Design review: a minibinder against RsmD methyltransferase

Target, the 16S rRNA (guanine(966)-N(2))-methyltransferase RsmD from unclassified Candidatus Saccharibacteria: MNVRIISGTYGGRKIEAPDNSRTHPMSERIRNAIFNSIGSEIKNARVLDAFAGTGAIGLEAISRGASAAVFIEKDRIAQKILAKNITSLGAENQTSIVRTTVSNWVDTSGADEFDIIFADPPYHDPQFSTVSKLFGLLKVGGLMVLSHPGRGEEPTKPGVVVVDNRSYGNAFLTLYRRES

Starting binder, 93 residues: VDVIDLDDPEQRELFLRLRRFAARFSQAEFQARLRRQVEEAAAAGALTPELVEHYSAVAASGLDELDMVYQIMAGLSRGNAAAARRFIRSLMR

Structure prediction before any mutation:
């Protein structure tokens, strides 16, 4: 199965998506809406694709001018597809794949590391306590994009505000800005 | 493409140490240190040609210190993890 990079350096290029149901790529419509909302903030941003899957959202970010992307993915099959996608685009020098859970990785990370964080956790286990810890990794002024099933328990944190909230059928996007 | 495996306790410990070490330097200082260490290790025969190529590219990349840390760790997936591990530890001496 293939998904399309929408815009930027790799616009029109296809990347592989998983053949199994454990990894679900975000739809092209939703990815486009995210990057329209981010706008020029993507330029030279250091980004995290926290629940990376095959890398569709983090690779879109690189294509649109992000400076670097870190991809966190525990699943070996998704990692192999992600690695193949990075190689096929020639994006190795701007990308890093980290094998572990997001929960384990966040304990090894430093504060204020990323300009933009993408969190697309599995809807059956959205891991909001772990997602909440990711707020500390944002730079002040940074943006988190959370994809979630809209069940009303989305994370909050003092100093972080919701700046947008949208729905696309059963999928919801909440955009957070770190103000302090 | 290279994968950093933080479920491996040795890689996790090395990553944390390397991050702390790199934070002591400016970008230019850390880059210069990496370049010198690659040259010394290559002259001593301590790195495979693939690792020399990888670490030389990182040292020439212009990446900030943190991105360099990720790319330095990626060397562990370049076919000789023991040589890469020894190199990373020597970088931090």
């Amino acid at each position: 199965m293939n998904v399309r990079i929408i815009s930027g350096t790799y616009g029109g290029r296809k990347i592989e998506a998983p053949d199994n149901s454990r990894t679900h790529p975000m739809s092209e419509r939703i990815r486009n809406a995210i990057f329209n909302s981010i706008g020029s903030e993507i330029k030279n941003a250091r980004v995290l694709d926290a629940f990376a899957g095959t890398g569709a959202i983090g690779l879109e970010a690189i294509s649109r001018g992000a400076s670097a992307a870190v991809f966190i993915e525990k699943d070996r099959i998704a990692q192999k597809i992600l690695a193949k996608n990075i190689t096929s685009l020639g994006a190795e020098n701007q990308t890093s794949i980290v094998r572990t859970t997001v929960s384990n990785w966040v304990d090894t990370s430093g504060a204020d590391e990323f300009d933009i964080i993408f969190a697309d956790p599995p809807y059956h286990d959205p891991q909001f306590s772990t997602v909440s810890k990711l707020f500390g990794l944002l730079k002040v002024g940074g943006l988190m994009v959370l994809s979630h099933p809209g069940r009303g328990e989305e994370p909050t944190k003092p100093g972080v505000v919701v700046v947008d909230n949208r729905s696309y059928g059963n999928a919801f996007l909440t955009l957070y800005r770190r103000e302090s | 493409v290279d994968v950093i495996d933080l479920d491996d306790p040795e890689q996790r410990e090395l990553f944390l140490r390397l991050r702390r070490f790199a934070a002591r330097f400016s970008q230019a200082e850390f880059q210069a240190r990496l370049r010198r260490q690659v040259e010394e290790a290559a002259a001593a025969g301590a790195l495979t040609p693939e690792l020399v190529e990888h670490y030389s590219a990182v040292a020439a990349s212009g990446l900030d210190e943190l991105d360099m840390v990720y790319q330095i760790m990626a060397g562990l997936s370049r076919g000789n993890a023991a040589a890469a591990r020894r190199f990373i530890r020597s970088l931090m001496r």

The site centres on the target strand from T95 to R99. The binder's N-terminal loop runs along it, with I4 and L6 making backbone hydrogen bonds. Binder helix 1 rests on target T108, while helix 4 covers a patch that includes target R46, V70 and E113.

Every gain, loss or tie described here is a computational estimate rather than a measurement, as is every structure. Each design edits the best binder so far, called the reference, and is compared with it.

1. The F15Q variant is predicted to be far less able to bind the target, so the starting binder remains the reference. F15, in helix 1, lies against target T108, and with glutamine the binder cannot be placed reliably. A polar amide may be a poor substitute for the ring, either at the interface or within the binder's own fold.

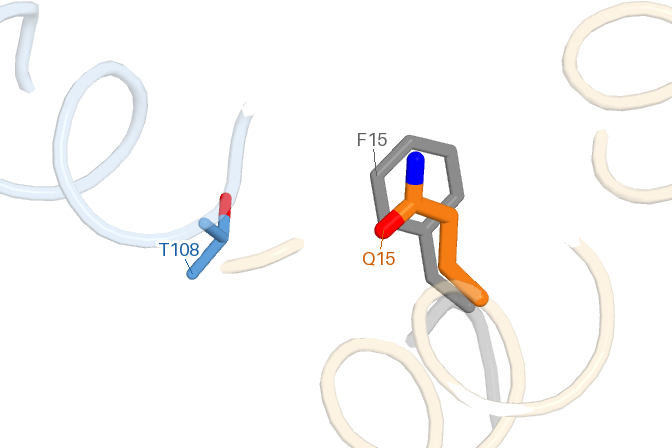
F15Q beside target T108, with the old side chain in gray, the new one in orange and the target in blue. Dashes in these pictures mark polar contacts in a single prediction; only those that persist from model to model count as bonds in the text.

2. With V1N+L6V+R19M+D64E, the modelled association deteriorates, and the edits are dropped. V1 touches target A83, I86, T87 and I97, whereas asparagine reaches only A83. V6 keeps the backbone pairing with target R99 but loses the hydrogen bond to N104. M19 and E64 give up the salt bridges to target E113 and R46, respectively. Any of these losses could contribute.

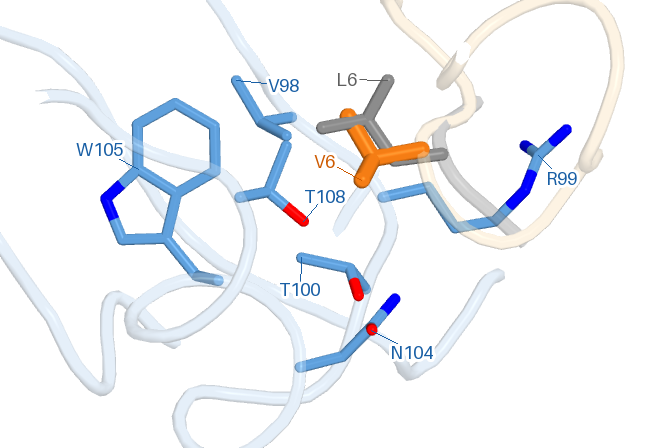
L6V among target V98, R99, T100, N104, W105 and T108.

3. In the V1I variant, binding is expected to be about as strong as in the reference, which stands. Isoleucine retains only target A83 of valine's partners, and binder L6 and F15 lose their links to target N104 and T108. The tie suggests that a snug fit at the very tip of the chain is dispensable.

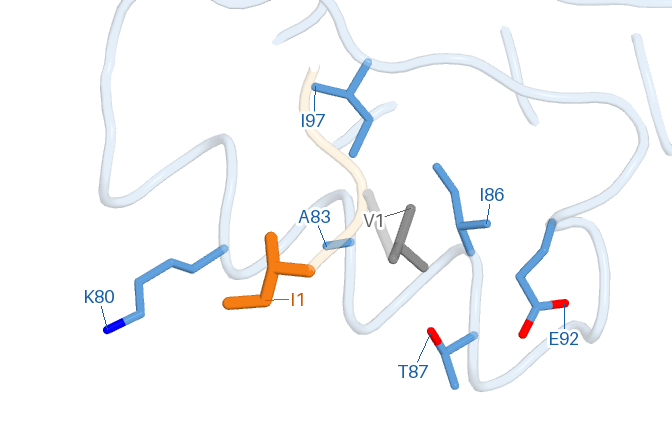
V1I near target A83, I86, T87 and I97.

4. I4V+D7S+L66Q+Q71Y brings a large predicted affinity loss and is discarded. In the reference, I4 pairs with the backbone of target I97 and R99, D7 hydrogen-bonds to target T100, L66 leans on target E113, and Q71 bonds to the backbone of target T95. The variant has no dependable bound structure, so the damage cannot be traced to one edit.

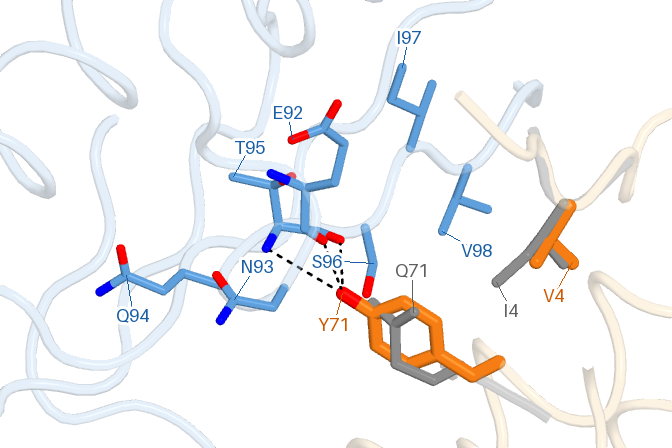
Q71Y and I4V along the target stretch from E92 to V98.

5. D67S is computed to give a better binder than the reference, and replaces it. In helix 4, the aspartate's salt bridge with target R46 becomes a serine hydrogen bond. Binder D64 already pairs with that arginine, so a small neutral partner may serve better than a second acid, which is costly to strip of water. F15 also loses contact with target T108, so that contact alone is unlikely to explain design 1.

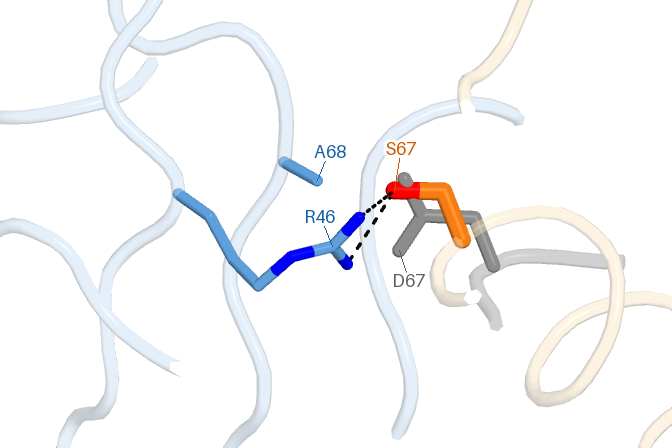
D67S beside target R46 and A68.

6. The V1F+L6T+D7R+Y70D variant is expected to be much less able to bind, and is set aside. No trustworthy placement emerges. In the reference, L6 and Y70 both cover target V98, V1 sits against target I86 and its neighbours, and D7 bonds to target T100. Putting polar and charged groups over V98 is a plausible cause, though the added bulk at position 1 and the reversed charge at 7 may also matter.

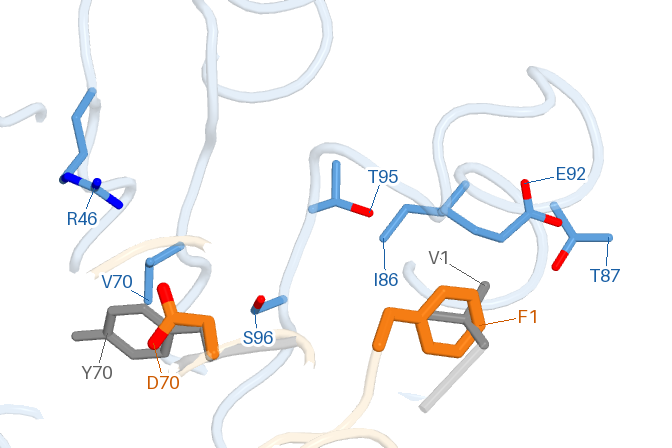
V1F and Y70D laid onto the reference pose, near target R46, V70, I86, T87 and S96.

7. With S67R, the predicted association weakens, and serine stays. The arginine reaches target A68 and the N93 backbone, but puts a positive charge beside target R46, where serine made a hydrogen bond. Binder Q71 also loses its bond to target T95. Repulsion and bulk probably outweigh the new contacts, consistent with a preference for a small, uncharged residue here.

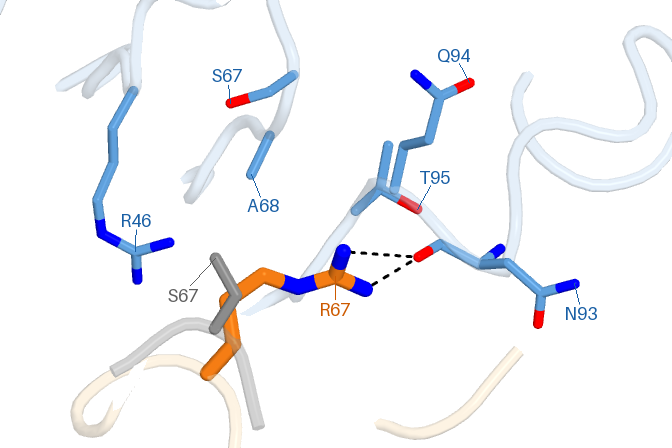
Binder S67R near target R46, A68, N93 and T95.

8. In the R19A variant, modelled binding is weaker than in the reference, so arginine is kept. R19 extends from helix 1 to touch target S109 and form a salt bridge with E113. Alanine makes no lasting contact, which suggests that reach and positive charge are useful beside this acidic loop.

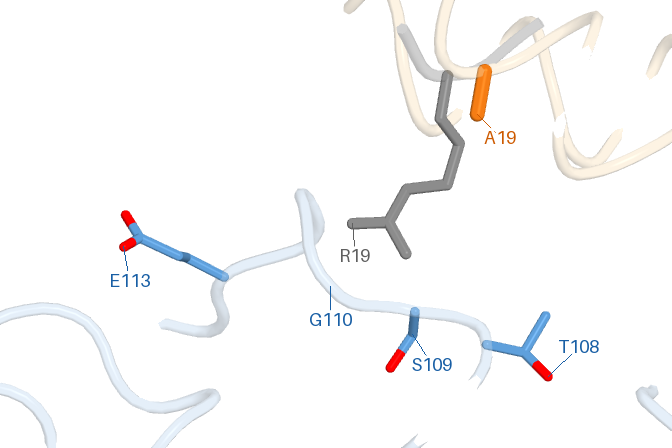
R19A facing target T108, S109, G110 and E113.

9. R12M yields a predicted affinity gain and joins D67S in the reference. This helix 1 arginine hydrogen-bonds to target N104 and touches T108, while methionine settles against N104 and W105. A flexible nonpolar chain may suit the tryptophan ring. Binder D7 also trades its bond to target T100 for bonds to the R99 and T101 backbone, so the benefit may be partly indirect.

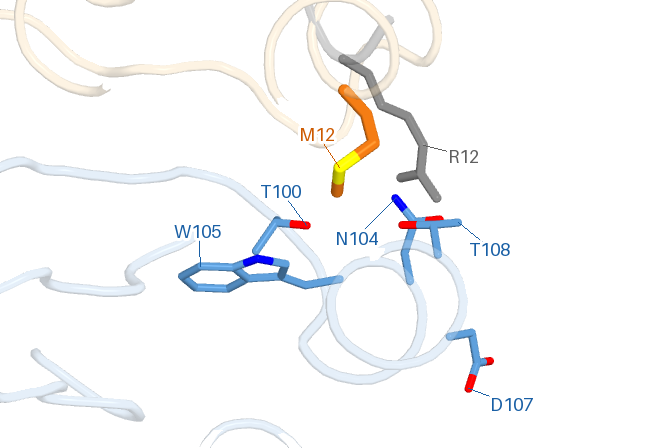
R12M beside target N104, W105 and T108.

10. A23D is predicted to make a far poorer binder than the reference, and is not kept. Neither residue at this helix 1 position holds a contact with the target, so direct contacts do not explain the result. Binder M12 does shift from target N104 and W105 to T108, hinting that the new charge disturbs the helix or its seating.

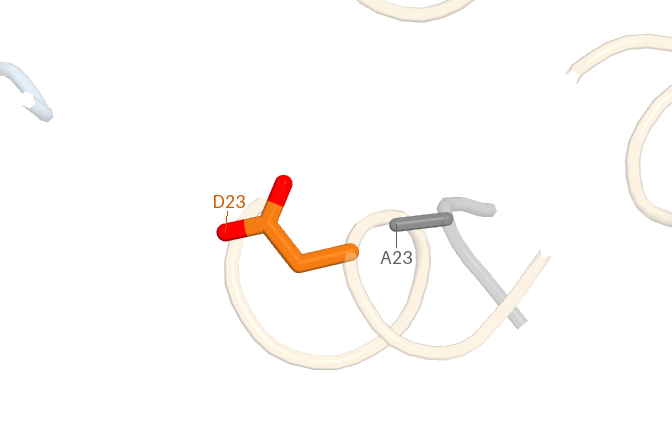
A23D in the binder, with no target residue close enough to draw.

11. The D5G+R19T+D64E+Y70R variant is computed to be far less able to bind, leaving the reference unchanged. The edits remove the side chains that form salt bridges with target R99, E113 and R46, along with the ring covering target V70, S96 and V98. The resulting complex is too uncertain to interpret, and no edit can be singled out.

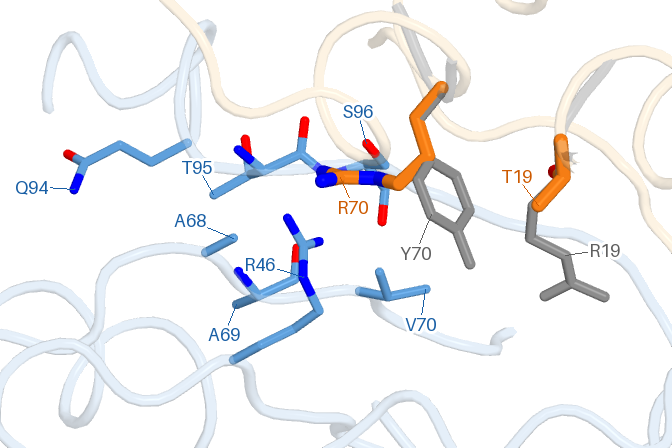
Y70R and R19T laid onto the reference pose, with target R46, A68, V70 and S96.

12. With N80D, the modelled association seems to hold, and the reference stays as it is. This loop position has no persistent target contact as either amide or acid, which probably explains why the extra charge is tolerated.

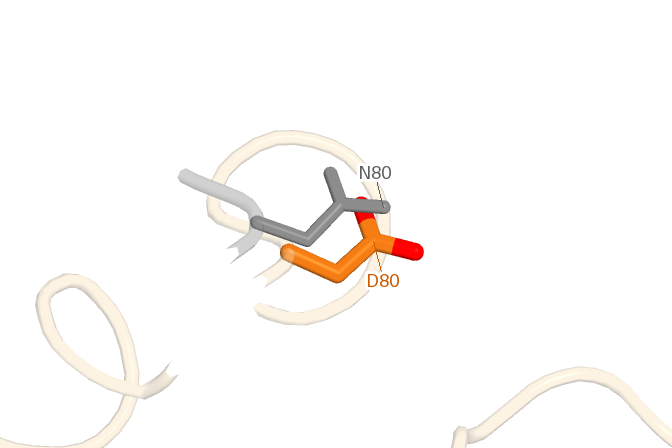
N80D in the binder, with no target residue within drawing distance.

13. In the D5F variant, predicted binding is far weaker than in the reference, and aspartate remains. D5, in the N-terminal loop, lies against target R99 and forms a salt bridge with it. With phenylalanine, no convincing binding arrangement is found. The charge pair may help hold the loop along the target strand in a way that an aromatic ring cannot.

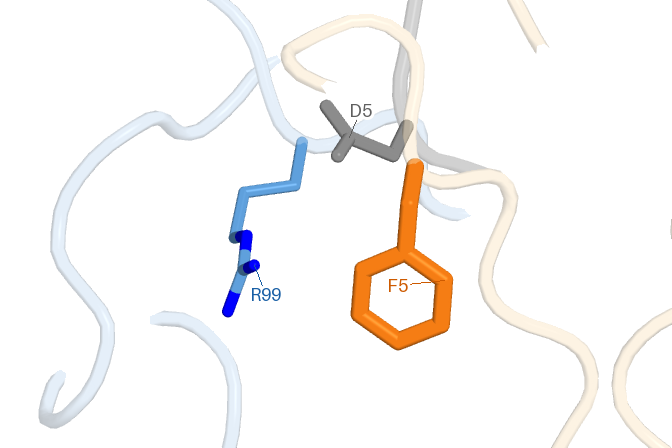
D5F beside target R99.

14. D2G+M12R+L16K+L66R produces a predicted affinity gain and becomes the reference. R66 adds a salt bridge with target E113 as binder R19 loses its own. R12 returns to target T108, K16 touches T108 but no longer S109, and position 2 still only grazes target I97. Binder L6 gains contact with target W105 and T108. The credit belongs to the set, and does not show that reversing R12M helps by itself.

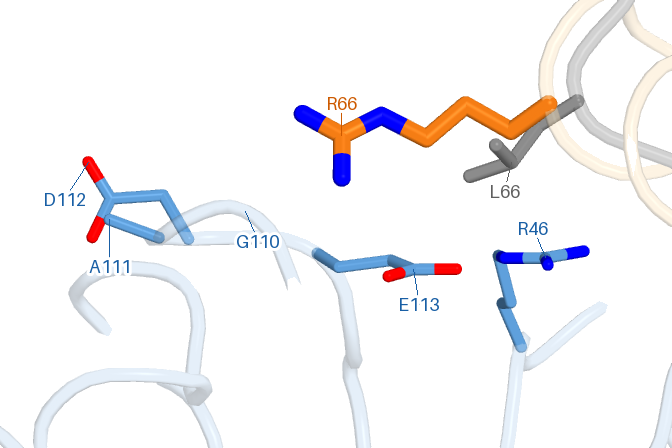
L66R near target R46 and the loop from G110 to E113.

15. R66P is expected to bind about on par with the reference, so arginine is retained. Proline gives up the salt bridge with target E113 and rests against target R46 instead. That bridge therefore appears replaceable, and is a doubtful sole explanation for the gain in design 14.

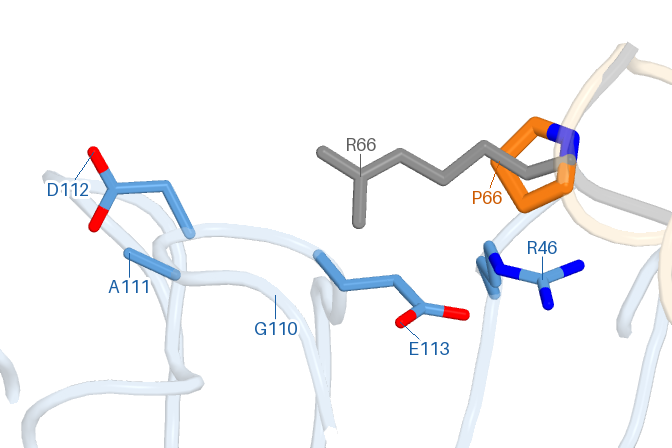
R66P beside target R46, D112 and E113.

The best binder is design 14, which differs from the start by D2G+L16K+L66R+D67S. It is predicted to bind far better than the starting binder, and its interface is modelled with confidence.

Final sequence: VGVIDLDDPEQRELFKRLRRFAARFSQAEFQARLRRQVEEAAAAGALTPELVEHYSAVAASGLDERSMVYQIMAGLSRGNAAAARRFIRSLMR

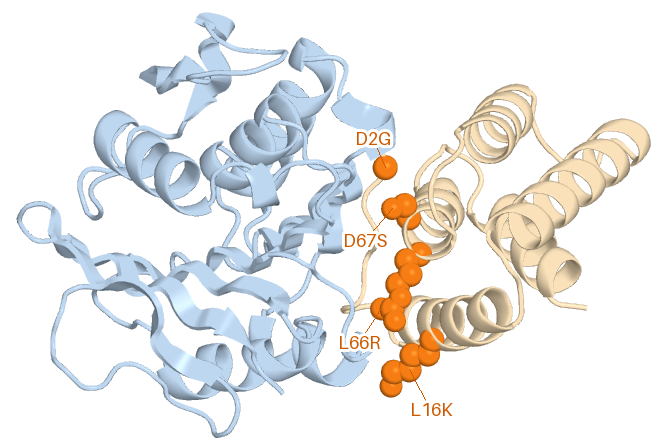
The whole final complex, with the target in pale blue, the binder in pale orange and side chains that differ from the start as orange spheres.

For this target, the predictions favor an N-terminal segment whose backbone pairs with target I97 and R99, with nonpolar I4 and L6 over target V98 and an acid at binder position 5 facing R99. In helix 1, they favor phenylalanine over glutamine at 15 and arginine over alanine at 19. Methionine at 12 helps as a single edit, although the best design has arginine there. Around target R46, the preferred arrangement is binder D64 with a small, neutral hydrogen-bonding residue at 67. Binder Y70 covers target V70, S96 and V98, but its value, like that of I4, L6 and D64, is inferred only from contacts and combined edits.

Binder positions 1, 66 and 80 allow some latitude. The predictions argue against arginine at 67, an aromatic ring at 5, and removing several salt bridges at once. They also disfavor aspartate at 23, even though that position makes no steady contact with the target.